# Review of a minibinder against a Gammaproteobacteria Hpt domain-containing protein

The target was an Hpt domain-containing protein from a Gammaproteobacteria bacterium.

Target sequence: MTEFSGGDDPILRELLPGYLARREEELKMLDEALKNKDFSTLRTIGHNLFGSGGAYGLIRVSELGRQLEVAAQQADSEEIQSTIQQMREFLSNLSI

Starting binder sequence: SDDRRELRLFLRLLQRLLRKFAKAADSDEGDDDDATTPISTLLDMVEDFLADHKDQVDLVEIIFKSYLHTQSHFYFRALNDAADIIFRRYRKKR

Backbone model:
């Protein structure tokens, strides 16, 4: 698996800034949900990340979404926190 | 800044994914795992977009359903029914 996402696609290139901005705002919601131990919200966001990440050709976002969903199902706060940090790092390194 | 341009590009992406979904369904491998760019993936992308573009719900719905009207595969009927739930949610004031 050495292939990056479809970031060179002209349509995705134009849409990605908006998608990524929504993900960055979402990090705040994830942090608050974890602080409140709202695992239901974390699971729902994780599921949505899995689907939307795939649609935008961002395999890493999709992977982290699945990881978040599973961790939320298990109420594994440490894994949730780690997943949020991995998403934050990914978004920071990918920022255009 | 250009919400209408972003909307047009979103709809092009959506149409591309719908075509990929239709092609996978037409491979006659049924509901195999490779064809599971699933209805939920398309719905998640639509819901994500509409949550931040609520003023564009009617336009997105019109174009989405215009595309589905040209498709005869049963997966598109299921997709249409599931998408109606999302469009109704955002058509009402939240």
């Amino acid at each position: 698996m050495t292939e990056f996402s479809g970031g060179d696609d002209p349509i995705l290139r134009e849409l990605l800034p908006g998608y990524l901005a929504r993900r960055e705002e979402e990090l705040k919601m994830l942090d608050e949900a974890l602080k409140n131990k709202d695992f239901s919200t974390l699971r729902t966001i994780g599921h949505n990340l899995f689907g939307s990440g795939g649609a935008y050709g961002l395999i890493r976002v999709s992977e982290l979404g699945r990881q978040l969903e599973v961790a939320a199902q298990q109420a594994d706060s440490e894994e949730i926190q780690s997943t949020i940090q991995q998403m934050r790092e990914f978004l920071s390194n990918l920022s255009i | 800044s250009d919400d209408r341009r972003e909307l047009r590009l979103f709809l092009r992406l959506l149409q591309r994914l719908l075509r990929k979904f239709a092609k996978a369904a037409d491979s006659d491998e049924g509901d195999d795992d490779d064809a599971t760019t699933p209805i939920s993936t398309l719905l998640d992308m639509v819901e994500d977009f509409l949550a931040d573009h609520k003023d564009q719900v009617d336009l997105v719905e019109i174009i989405f359903k215009s595309y589905l009207h040209t498709q005869s595969h049963f997966y598109f009927r299921a997709l249409n029914d599931a998408a109606d739930i999302i469009f109704r949610r955002y058509r009402k004031k939240r």

All structures were computer models, and every effect on binding was predicted from them rather than measured.

## Round 1: p.Leu9Tyr

The swap p.Leu9Tyr, in the binder's first helix, was predicted to be severely damaging. Leu9 had rested against target Glu14 and Leu15, whereas the tyrosine variant could not be placed reliably on the target, leaving no contacts to interpret. The starting design remained the parent sequence.

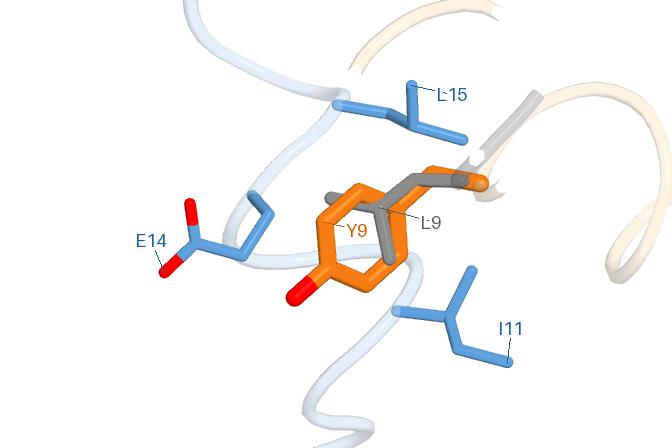
The p.Leu9Tyr variant is laid onto the earlier pose, with the old side chain gray, the new one orange, and target Ile11, Glu14 and Leu15 blue. Only one of the repeated predictions is pictured each time, with dashes for its possible hydrogen bonds; only those that persist from model to model count as bonds in the text.

## Round 2: p.Leu13Ile

Predicted affinity was far lower with p.Leu13Ile. Leu13, on the first helix, had nestled among target Leu12, Leu15 and Tyr56, and the variant had no dependable binding mode. Isoleucine is similarly hydrophobic but branches nearer the backbone, so shape probably mattered at this patch.

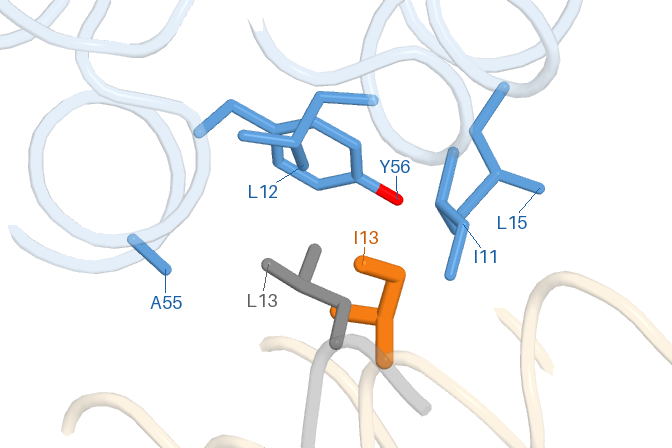
Binder p.Leu13Ile is shown with target Ile11, Leu12, Leu15, Ala55 and Tyr56.

## Round 3: p.Arg19Lys + p.Thr41Ser

The pair p.Arg19Lys + p.Thr41Ser was predicted to be tolerated, with no real change. Neither arginine nor lysine at first-helix position 19 engaged the target consistently. On the second helix, Ser41 lay against target Gly51 as threonine had, suggesting that the methyl group was dispensable. Neither swap was kept.

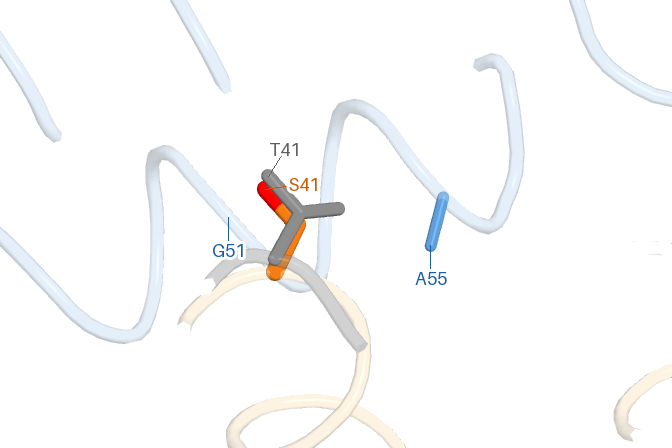
Binder p.Thr41Ser appears beside target Gly51 and Ala55.

## Round 4: p.Asp44Ala

The predicted effect of p.Asp44Ala was positive, and the variant became the parent sequence. Asp44, on the second helix, had contacted only target Asn48, while alanine also met Gly51 and Ser52. A small, uncharged side chain probably let the helix settle against these small target residues without burying a carboxylate.

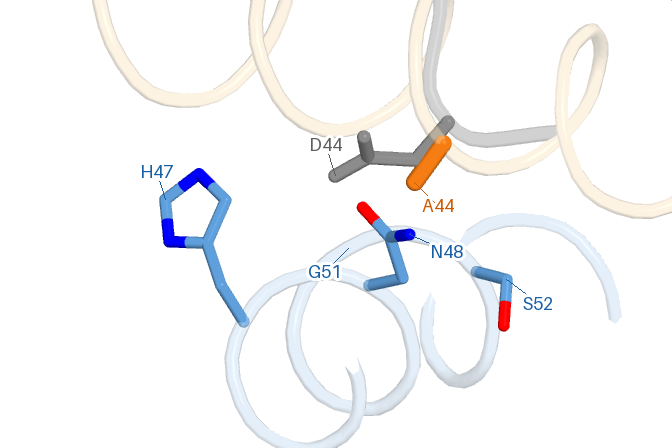
Binder p.Asp44Ala is drawn with target His47, Asn48, Gly51 and Ser52.

## Round 5: p.Arg16Asn

The first-helix swap p.Arg16Asn had a strongly negative predicted effect. Arg16 had formed a salt bridge with target Asp9, but the shorter, neutral asparagine merely grazed target Ile11. Binder Leu17 also lost its contact with target Ala55. Arginine's reach and charge seemed to anchor this part of the helix.

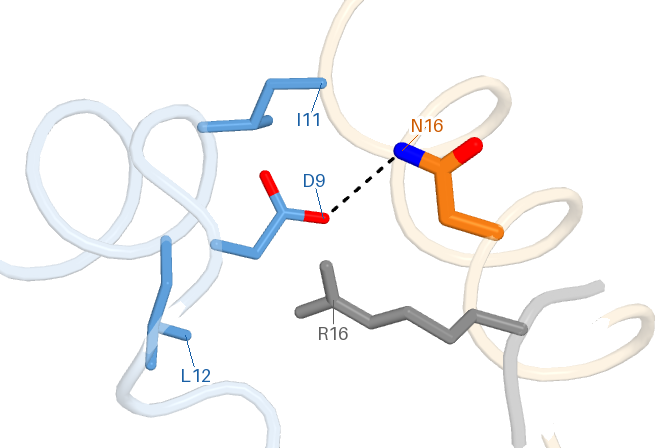
Binder p.Arg16Asn is shown with target Asp9, Ile11 and Leu12.

## Round 6: p.Glu6Pro + p.Leu13Phe

Together, p.Glu6Pro + p.Leu13Phe lowered predicted affinity. On the first helix, Pro6 gave up the salt bridge to target Arg22 and only brushed Leu15. Phe13 kept leucine's partners and added target Ala55, but binder Leu17 and Thr41 lost Ala55, and binder Ala44 lost target Gly51. The missing charge, proline's distortion of the helix or phenylalanine's bulk could each have contributed.

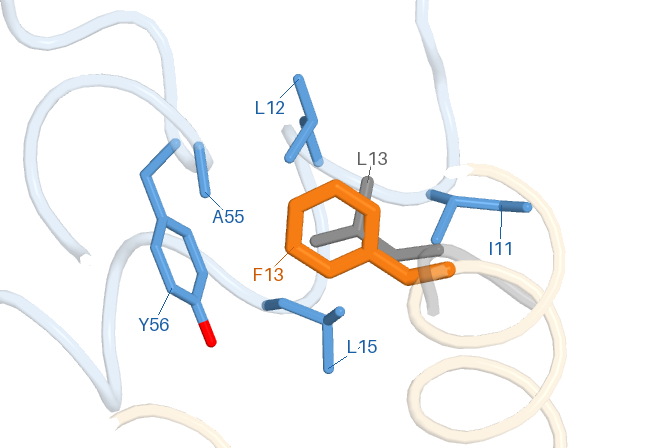
Binder p.Leu13Phe appears with target Ile11, Leu12, Leu15, Ala55 and Tyr56.

## Round 7: p.Phe10Leu

The swap p.Phe10Leu was predicted to be highly damaging. Phe10, on the first helix, had made only glancing contact with target Leu15 and Tyr56, yet the leucine variant yielded no convincing complex. Such light contacts did not explain so large a loss.

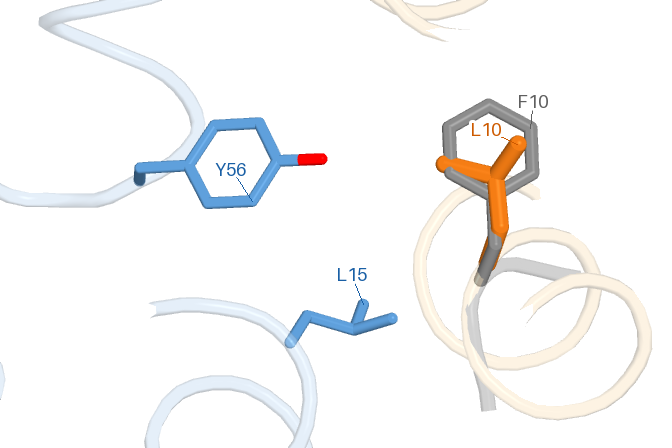
Binder p.Phe10Leu is drawn beside target Leu15 and Tyr56.

## Round 8: p.Glu6Arg + p.Ala44Lys

Predicted affinity fell steeply with p.Glu6Arg + p.Ala44Lys, and the binder's placement became uncertain. In the parent sequence, Glu6 had paired with target Arg22, and Ala44 had fitted against target Asn48, Gly51 and Ser52. Charge repulsion at position 6 and crowding at position 44 were both plausible, but could not be separated.

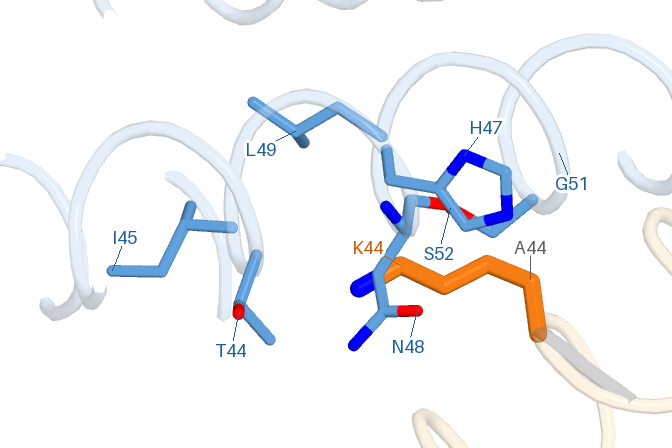
Binder p.Ala44Lys is laid onto the earlier pose, among target residues including Asn48, Gly51 and Ser52.

## Round 9: p.Phe10Val

The predicted effect of p.Phe10Val was strongly negative. Phenylalanine had skimmed target Leu15 and Tyr56, and no trustworthy arrangement emerged with valine. Valine is smaller and less suited to a helix, although the contacts themselves established no cause.

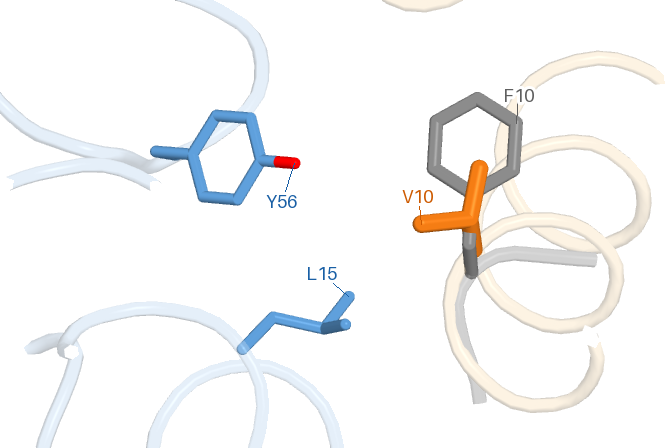
Binder p.Phe10Val is shown with target Leu15 and Tyr56.

## Round 10: p.Leu13Ile

On the parent sequence carrying Ala44, p.Leu13Ile was again predicted to be severely damaging. This time the contacts could be read: Ile13 leaned on target Ile11 and Leu12 but lost Leu15 and Tyr56. Leucine's more distant branch point apparently let it span more of the hydrophobic patch.

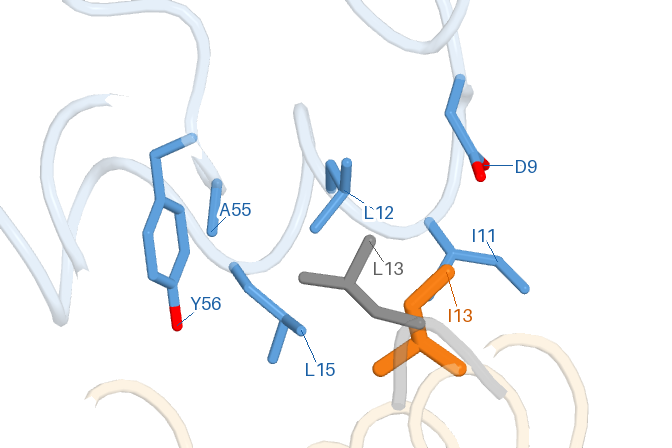
Binder p.Leu13Ile appears with target Asp9, Ile11, Leu12, Leu15, Ala55 and Tyr56.

## Round 11: p.Phe10Tyr

With p.Phe10Tyr, predicted affinity was much lower. The swap added just a hydroxyl to a ring at the fringe of target Leu15 and Tyr56, yet the variant found no reliable position on the target. An aromatic ring alone was evidently insufficient.

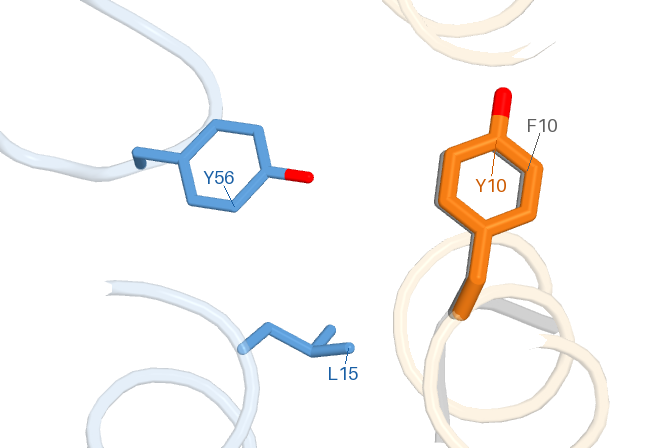
Binder p.Phe10Tyr is drawn with target Leu15 and Tyr56.

## Round 12: p.Leu17Asn

The first-helix swap p.Leu17Asn was predicted to be advantageous and joined Ala44 in the parent sequence. Leucine had pressed against target Ala55, which asparagine scarcely reached. Elsewhere, binder Leu13 gained target Ile11, while binder Thr41 lost Ala55 and formed a hydrogen bond to the backbone of target Gly51. The benefit may have come from a small resettling of both helices rather than from any contact made by asparagine.

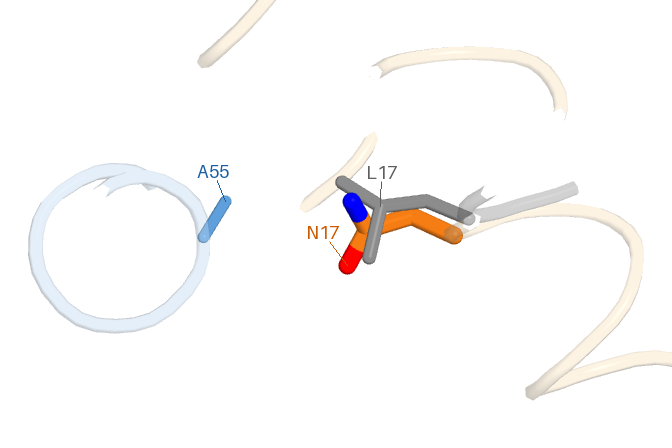
Binder p.Leu17Asn is shown beside target Ala55.

## Round 13: p.Phe10Tyr

Repeated with Asn17 present, p.Phe10Tyr had a negative predicted effect, though a less severe one than before. Tyr10 sat against target Leu15, where phenylalanine had only brushed Leu15 and Tyr56. The firmer contact did not account for the decline.

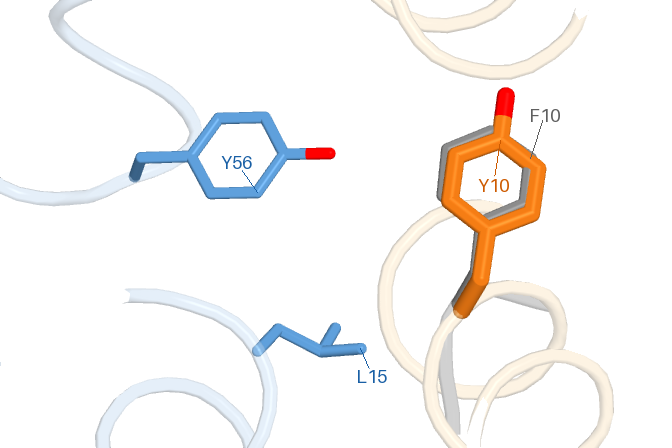
Binder p.Phe10Tyr appears alongside target Leu15 and Tyr56.

## Round 14: p.Arg5Met + p.Ala44Glu

The combination p.Arg5Met + p.Ala44Glu was predicted to be very damaging. On the first helix, Met5 lost arginine's salt bridge to target Glu14 and found no lasting partner. Glu44 touched and hydrogen-bonded to target Asn48 but gave up Gly51 and Ser52. Binder Ser40 gained a hydrogen bond to target His47, while binder Leu13 lost target Ile11. The new hydrogen bonds apparently could not repay these losses, though neither swap could be blamed individually.

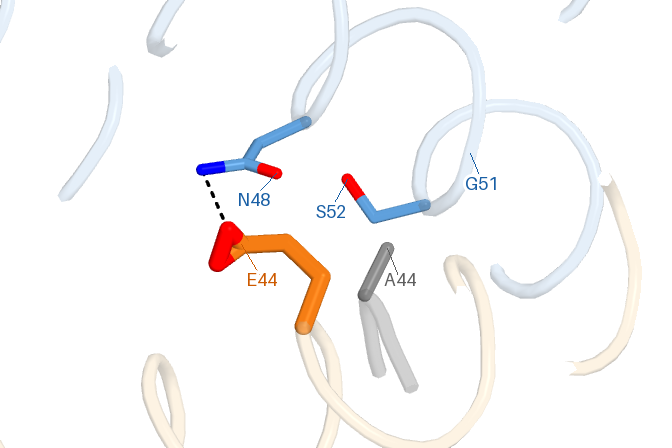
Binder p.Ala44Glu is drawn with target Asn48, Gly51 and Ser52.

## Round 15: p.Asp48Arg

The second-helix charge reversal p.Asp48Arg sharply lowered predicted affinity. Asp48 had lain against target Tyr19 and Arg22 and formed salt bridges with Arg22 and Arg23. Arg48 instead met target Tyr19, Arg23 and Ser52 and bridged to Glu26, bringing its positive charge close to that of Arg23.

Binder Glu47 gained target Asn48, and binder Asp52 paired with target Arg23. However, binder Leu13 lost target Ile11, binder Ala44 lost target Asn48, and the hydrogen bond from binder Thr41 to target Gly51 disappeared. Replacing attraction with repulsion at the target's arginines probably outweighed the gains.

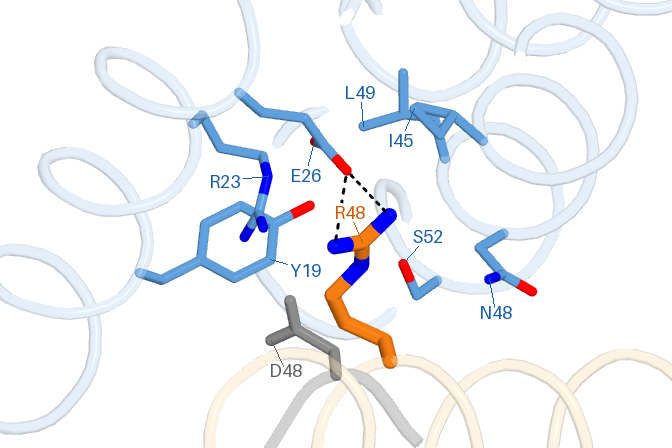
Binder p.Asp48Arg is shown among target residues including Tyr19, Arg23, Glu26 and Ser52.

## Round 16: p.Leu9Tyr + p.Ala35Ile

Predicted affinity was higher with p.Leu9Tyr + p.Ala35Ile, and both swaps entered the parent sequence. Tyr9 contacted target Ile11, Glu14 and Leu15, just as Leu9 did by this stage. Position 35, on the second helix, had no persistent target contact before or after, so the contacts left the gain unexplained.

Tyrosine alone had been predicted to be severely damaging in round 1. The difference could have come from Ile35, from the intervening Ala44 and Asn17, or from their combination.

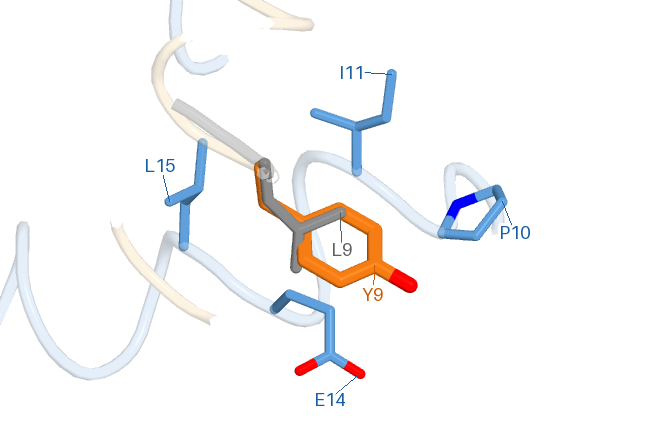
Binder p.Leu9Tyr appears with target Pro10, Ile11, Glu14 and Leu15.

## Round 17: p.Phe10Met

The swap p.Phe10Met had a large negative predicted effect. Methionine kept a faint contact with target Leu15 but none with Tyr56. Binder Asn17 gained a hydrogen bond to the backbone of target Ala55, while binder Thr41 regained Ala55 and lost its hydrogen bond to target Gly51. These distant changes suggested that Phe10 helped position the helices.

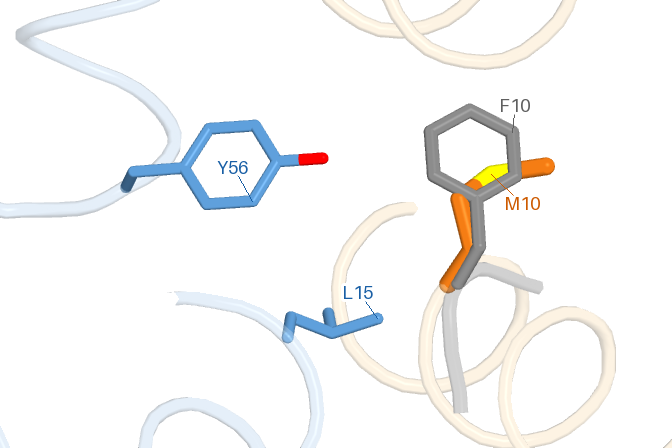
Binder p.Phe10Met is drawn beside target Leu15 and Tyr56.

## Round 18: p.Ser40Thr

Predicted affinity was essentially unchanged by p.Ser40Thr. Ser40, on the second helix, had lightly touched target His47 and Gly51, whereas threonine made fuller contact with His47 and Phe50. The extra packing brought no clear benefit, and the parent sequence kept serine.

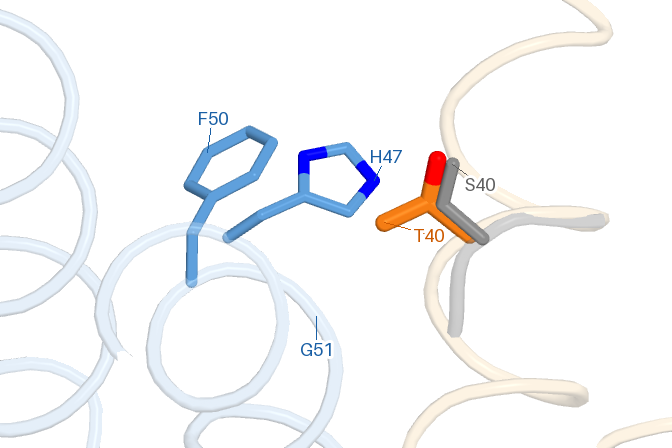
Binder p.Ser40Thr is shown with target His47, Phe50 and Gly51.

## Round 19: p.Leu13Ile

With Tyr9 and Ile35 in place, p.Leu13Ile once more gave far lower predicted affinity. Isoleucine retained target Ile11, Leu12 and Leu15 but missed Tyr56. That contact had also vanished in round 10, suggesting that reaching Tyr56 was an important part of leucine's role.

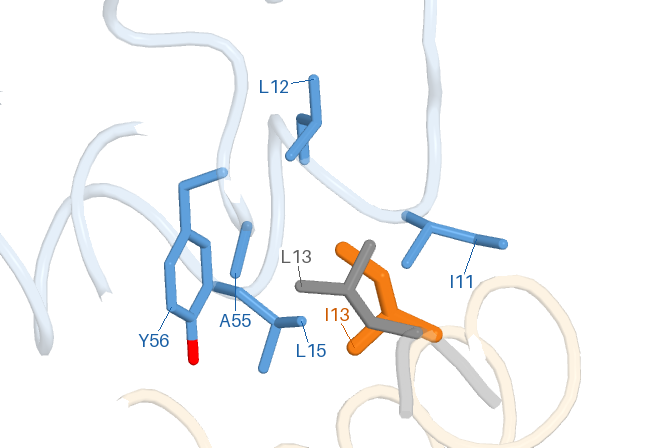
Binder p.Leu13Ile is drawn with target Ile11, Leu12, Leu15, Ala55 and Tyr56.

## Final design: p.Leu9Tyr + p.Leu17Asn + p.Ala35Ile + p.Asp44Ala

The best design was the parent sequence established in round 16. Its predicted affinity was far higher than that of the starting binder, and its interface was modelled with confidence.

Final binder sequence: SDDRRELRYFLRLLQRNLRKFAKAADSDEGDDDDITTPISTLLAMVEDFLADHKDQVDLVEIIFKSYLHTQSHFYFRALNDAADIIFRRYRKKR

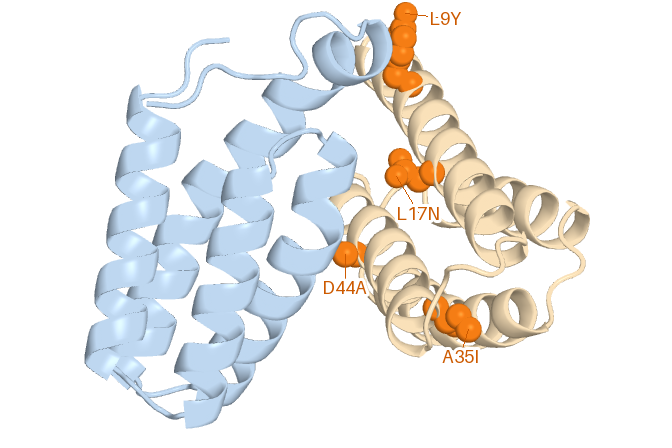
The whole final complex is shown with the target pale blue, the binder pale orange, and side chains that differ from the start as orange spheres.

## What the predictions favored against this target

On the binder's first helix, the predictions favored a precisely shaped hydrophobic center. Leu13 covered target Ile11, Leu12, Leu15 and Tyr56, and isoleucine was strongly disfavored in every background tried. Phe10 was preferred to leucine, valine, tyrosine and methionine despite its slight contacts, perhaps because it supported the binder's own structure. Tyr9 lay over target Ile11, Glu14 and Leu15, but was favored only in the company of other swaps. Position 17 did better with asparagine than leucine.

Complementary charges surrounded that center. Binder Arg5 and Arg16 paired with target Glu14 and Asp9, respectively, while binder Arg12 rested on target Ile11. Binder Glu6, Asp48 and Asp52 formed salt bridges with target Arg22, and Asp48 also reached target Arg23. Single swaps supported keeping a long basic side chain at position 16 and an acid at 48. The evidence for Arg5 and Glu6 came only from paired swaps, and Arg12 and Asp52 were never varied.

On the second helix, the predictions favored small side chains: alanine at 44 against target Asn48, Gly51 and Ser52, and threonine or serine at 41 against Gly51. Binder Met45, also unvaried, covered target Ala55. Lysine and glutamate at 44 appeared only in pairs predicted to be very damaging, consistent with little room for bulk or charge there.

Overall, the predictions argued against reshaping binder Phe10 or Leu13, removing or reversing the matched charges, and placing a charged side chain at position 44. They also argued against judging a swap by its added contacts, since new hydrogen bonds and salt bridges repeatedly accompanied lower predicted affinity.